The target is a MerR-family transcriptional regulator from Deinococcus, or possibly one domain of it. Its site is a mostly helical surface, rich in leucine, valine and alanine and interspersed with charged and polar residues.

Target sequence: MAPLPSLSIREVAERSGCPASALRYYEDAGLIAALPRLETAARCYDPRVLDTLSVITALRGVGFGIREIRALLDIRQPGDPAPLRLKKAEQALDRLTEVLAERRRTLEEAEKLLRRWEAEVAEAQQS

Starting design, an 83-residue minibinder: MSEEEELIIALKFLVFIYLAADLAEEDLEAFKEAFEKFKEEFKEEFEEFKKSKKGKSSKYFKILEKALEKAERLIKKYAEEEQ

All structures and binding outcomes here are predicted by computation, and none is measured. The binder initially meets the target mainly through helix 1. Each trial makes substitutions in the best binder so far, called the reference, and is compared with it.

## Trial 1: positions 14 and 18

With Leu14 to Met and Tyr18 to Phe, both in helix 1, predicted affinity increases. Met14 retains the contact with target Val55 and also reaches Ala58. Phe18 meets the same target residues as the tyrosine: Asp51, Thr52, Val55, Leu73 and Arg76. Methionine's flexible reach or the removal of a hydroxyl may help, but their effects cannot be separated. Both substitutions are carried forward.

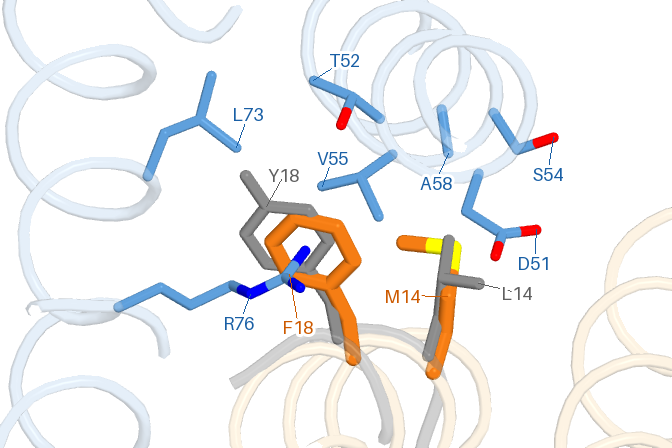
Leu14 to Met and Tyr18 to Phe (old side chains gray, new orange) near target Val55, Ala58, Leu73 and Arg76 (blue). Each close-up shows one of several predicted models, with close polar atoms joined by dashes; the text counts only contacts that most of the models share.

## Trial 2: position 51

Lys51 to Arg, in helix 2, leaves predicted affinity about the same. Both side chains are positive and neither steadily contacts the target. The reference stands.

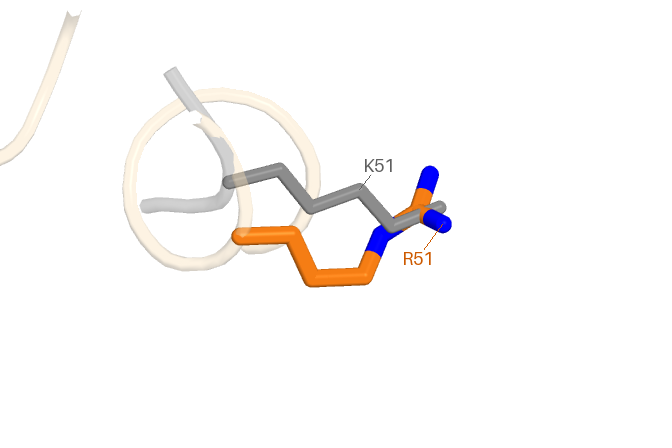
Lys51 to Arg, with no target residue near enough to draw.

## Trial 3: position 22

Asp22 to Pro, in helix 1, is predicted to strengthen binding greatly. A salt bridge with target Arg76 gives way to packing against that arginine, which also gains a hydrogen bond to the backbone of binder Phe18. Proline often disturbs helices, but here it may favor a backbone shape that suits the arginine. Binder Leu7, Met14 and Val15 lose contact with target Val62, Ala58 and Leu72, respectively. Pro22 joins the reference.

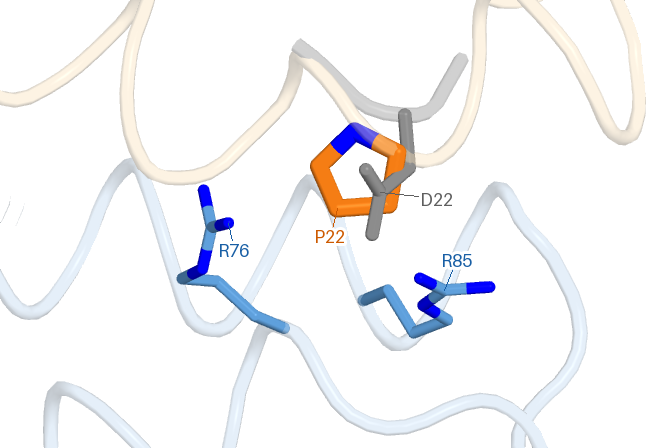
Asp22 to Pro near target Arg76 and Arg85.

## Trial 4: position 18

Phe18 to Trp comes out level in the prediction. The indole adds a hydrogen bond to target Thr52 and reaches Leu72, while binder Glu4 settles against target Arg104. These extra contacts bring no evident benefit, and Phe18 stays.

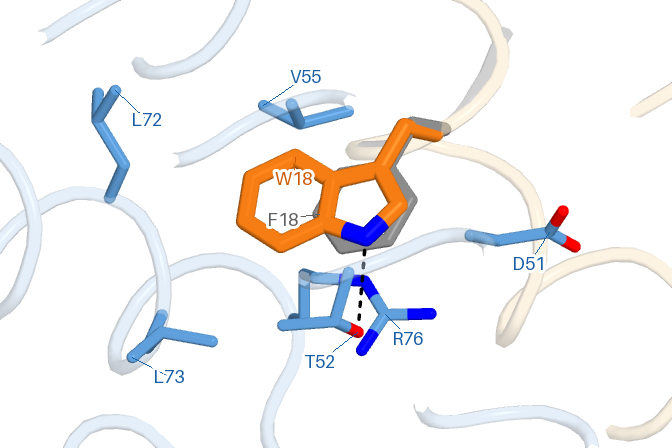
Phe18 to Trp near target Thr52, Leu72 and Arg76.

## Trial 5: position 20

With Ala20 to Ile, in helix 1, the modelled interface improves. Alanine only grazes target Leu86, whereas isoleucine rests against it. The fuller hydrophobic contact plausibly outweighs the loss of contact between binder Val15 and target Leu93. Ile20 is carried forward.

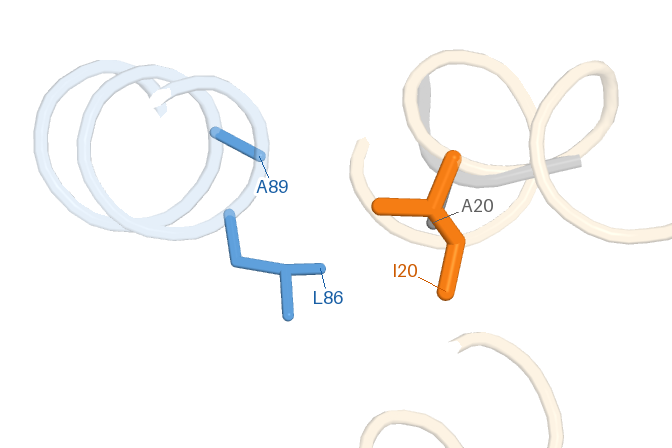
Ala20 to Ile beside target Leu86 and Ala89.

## Trial 6: positions 16 and 18

Phe16 to Tyr and Phe18 to Trp, both in helix 1, leave predicted affinity essentially unchanged. Tyr16 preserves contact with target Ala89 and Leu93, and Trp18 again reaches target Leu72 and hydrogen-bonds to Thr52. New packing elsewhere, including binder Phe42 against target Leu93, yields no net advantage. Neither substitution is kept.

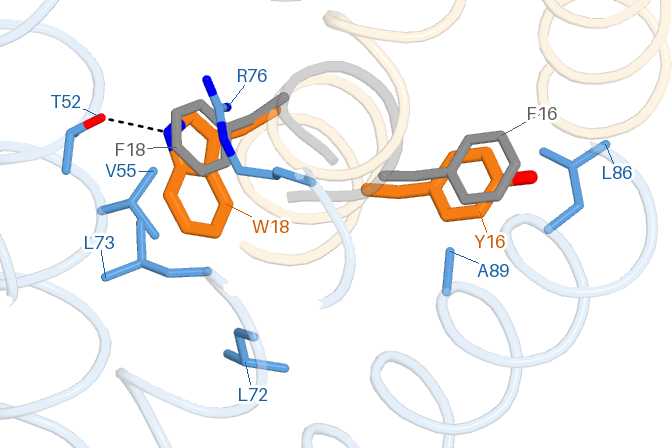
Phe16 to Tyr and Phe18 to Trp near target Thr52, Leu72, Arg76 and Ala89.

## Trial 7: position 23

Leu23 to Tyr, in helix 1, is predicted to weaken binding. Leucine lies against target Ala82 and Leu86. Tyrosine hydrogen-bonds to their backbones, but its packing shifts from target Leu86 to Arg85, and binder Ile20 also loses that leucine. The polar bonds apparently fail to repay the lost hydrophobic contact. Leu23 stays.

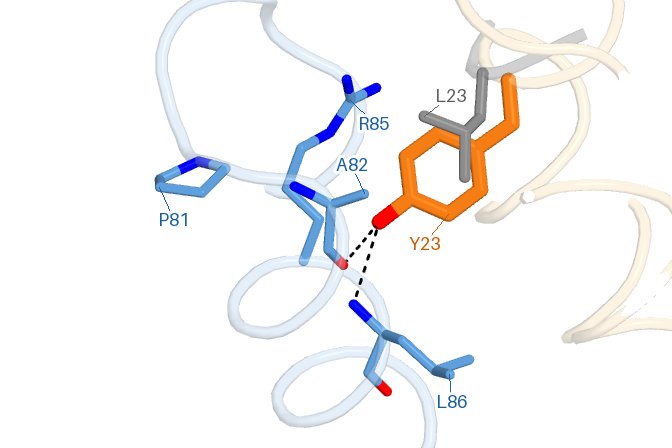
Leu23 to Tyr near target Ala82, Arg85 and Leu86.

## Trial 8: position 16

With Phe16 to Tyr alone, the modelled interface neither improves nor deteriorates. Either ring contacts target Ala89 and Leu93, suggesting that the hydroxyl matters little. A salt bridge appears between binder Lys37 and target Glu90 without evident gain. The reference keeps Phe16.

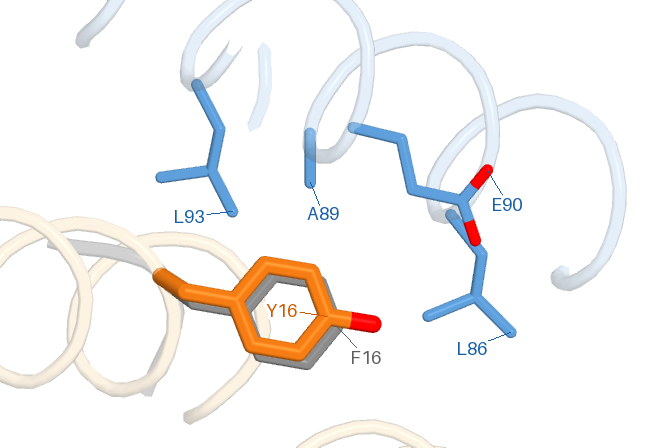
Phe16 to Tyr beside target Ala89, Glu90 and Leu93.

## Trial 9: position 18

Phe18 to Trp, now made alone in the reference containing Ile20, again comes out level in the prediction. Tryptophan preserves the phenylalanine's contacts and hydrogen-bonds to target Thr52, but the smaller ring seems sufficient and is retained.

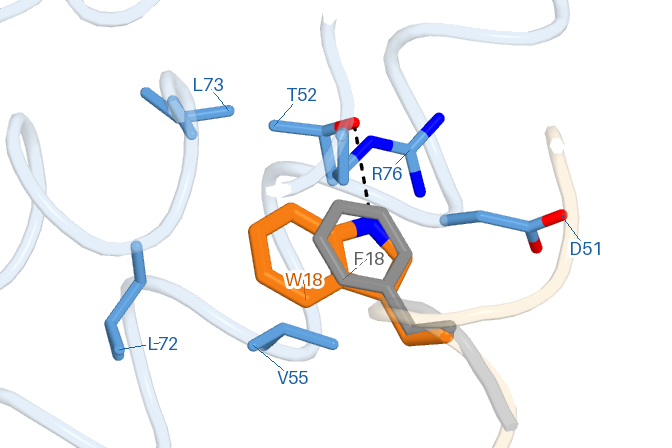
Phe18 to Trp near target Thr52, Val55, Leu73 and Arg76.

## Trial 10: positions 22 and 23

With Pro22 to Phe and Leu23 to Phe, predicted affinity decreases sharply. The original residues contact target Arg76, Ala82 and Leu86, but the variant cannot be placed reliably on the target, so its contacts are unknown. Loss of the proline's geometry or crowding by the rings could be responsible, and neither substitution can be singled out. Both are discarded.

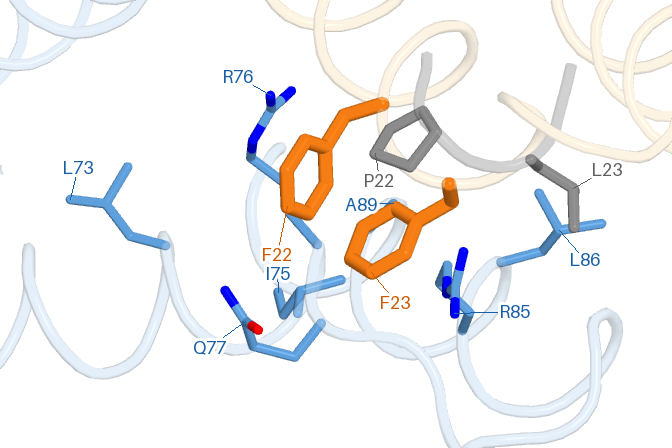
Pro22 to Phe and Leu23 to Phe, overlaid on the reference pose near target Arg76, Arg85 and Leu86.

## Trial 11: position 11

Leu11 to Ser, in helix 1, comes out far behind in the prediction. Leucine lightly brushes target Ala58, Val62 and Leu96, and serine brushes only the last. Such faint contacts do not explain so large an effect, although a small polar residue may leave this hydrophobic patch uncovered or destabilize the helix. Leu11 stays.

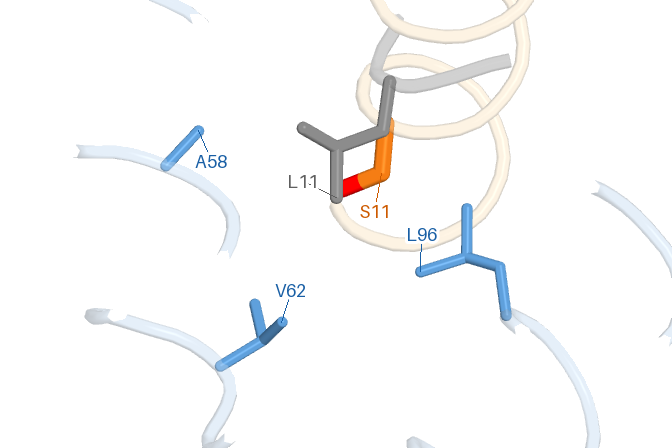
Leu11 to Ser facing target Ala58, Val62 and Leu96.

## Trial 12: position 20

Ile20 to Leu has little effect on predicted affinity. Leucine keeps target Leu86 and adds Arg85 and Ala89. Among other shifts, binder Phe16 gains contact with target Leu86 as binder Leu23 loses it. Either branched side chain appears adequate, and the reference retains Ile20.

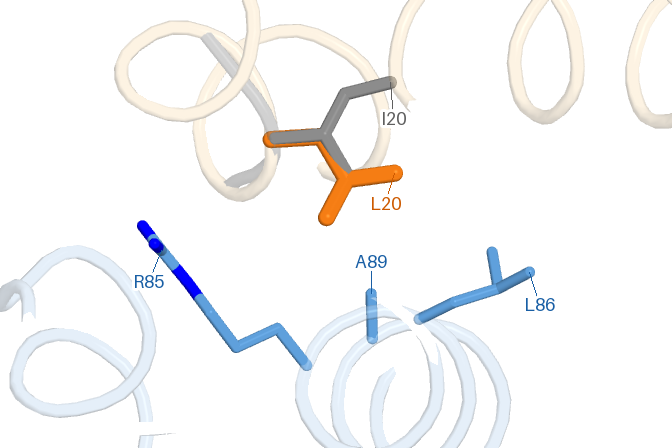
Ile20 to Leu beside target Arg85, Leu86 and Ala89.

## Trial 13: position 76

With Lys76 to Glu, in binder helix 3, predicted affinity holds steady. Neither side chain makes lasting contact with the target, which may explain why the charge reversal is tolerated, although binder Leu19 loses target Leu72. The substitution is not kept.

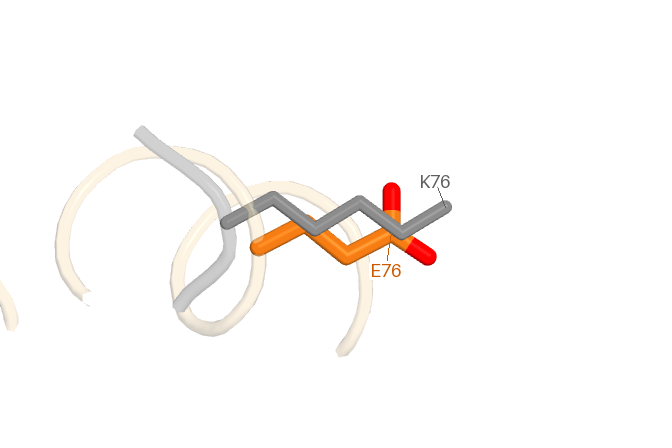
Binder Lys76 to Glu, with no target residue close enough to show.

## Trial 14: position 19

Leu19 to Gln, in helix 1, comes out about even in the prediction. Glutamine keeps target Ile75 and Ala89, adds Ala92, and trades packing against target Leu72 for hydrogen bonds to the backbones of Leu72 and Arg76. Other contacts rearrange, with binder Ile20 and Ala34 both leaving target Leu86. Gains and losses may cancel, and Leu19 stays.

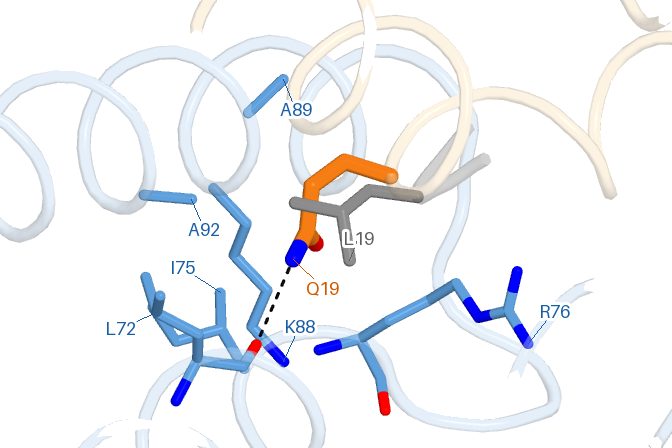
Leu19 to Gln among target Leu72, Ile75, Arg76 and Ala89.

## Trial 15: position 11

With Leu11 to Phe, the modelled interface deteriorates. The ring replaces leucine's faint contacts with firmer ones across target Ala58, Leu59, Val62, Leu96 and Leu100. However, binder Met14 loses target Val55 and binder Leu19 loses target Ile75, suggesting that the added bulk disturbs how the helix sits. Leu11 is retained.

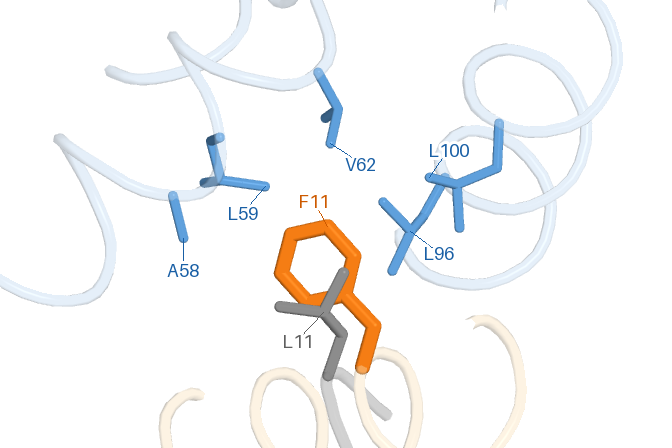
Leu11 to Phe facing target Ala58, Leu59, Val62, Leu96 and Leu100.

## Trial 16: position 51

Lys51 to Arg, repeated in the current reference, is predicted neither to strengthen nor to weaken binding. The position still has no stable target contact, and the reference is unchanged.

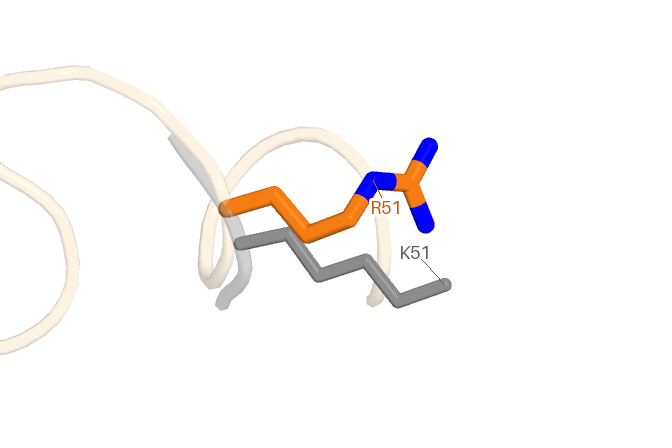
Lys51 to Arg, with no target residue within drawing range.

## The resulting design

The best design carries Leu14 to Met, Tyr18 to Phe, Ala20 to Ile and Asp22 to Pro, and comes out far ahead of the start in the prediction, with a confidently modelled interface.

Final sequence: MSEEEELIIALKFMVFIFLIAPLAEEDLEAFKEAFEKFKEEFKEEFEEFKKSKKGKSSKYFKILEKALEKAERLIKKYAEEEQ

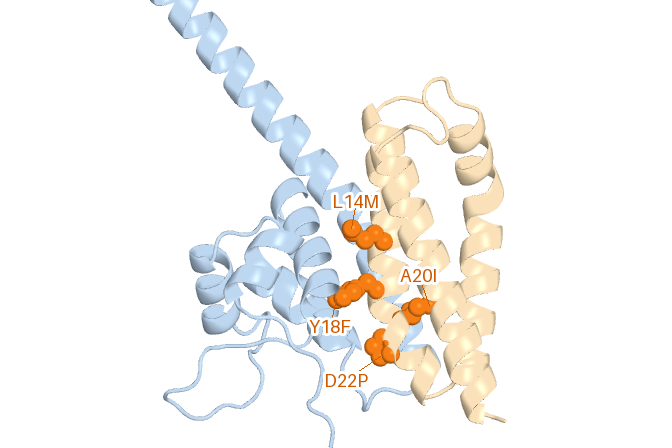
The whole final complex, with the target pale blue, the binder pale orange and the substituted side chains as orange spheres.

The predictions favor a largely hydrophobic face on binder helix 1. They prefer Pro22 against target Arg76, and Met14, tested only together with Phe18, beside target Ser54 and Val55. Position 18 accepts Phe or Trp near target Leu73 and Arg76. Target Leu86 is best served by Ile or Leu at binder position 20, alongside Leu23. Position 16 accepts Phe or Tyr, position 19 accepts Leu or Gln, and position 11 appears to need a medium-sized hydrophobic residue. Salt bridges from binder Glu4, Glu26 and Lys70 to target Arg104, Arg85 and Asp51, respectively, persist, but their contribution is untested.

The predictions disfavor Ser or Phe at binder position 11, Tyr at 23, and paired phenylalanines at 22 and 23. Substitutions at positions 51 and 76, away from the interface, offer no gain, and extra contacts or hydrogen bonds do not by themselves increase predicted affinity.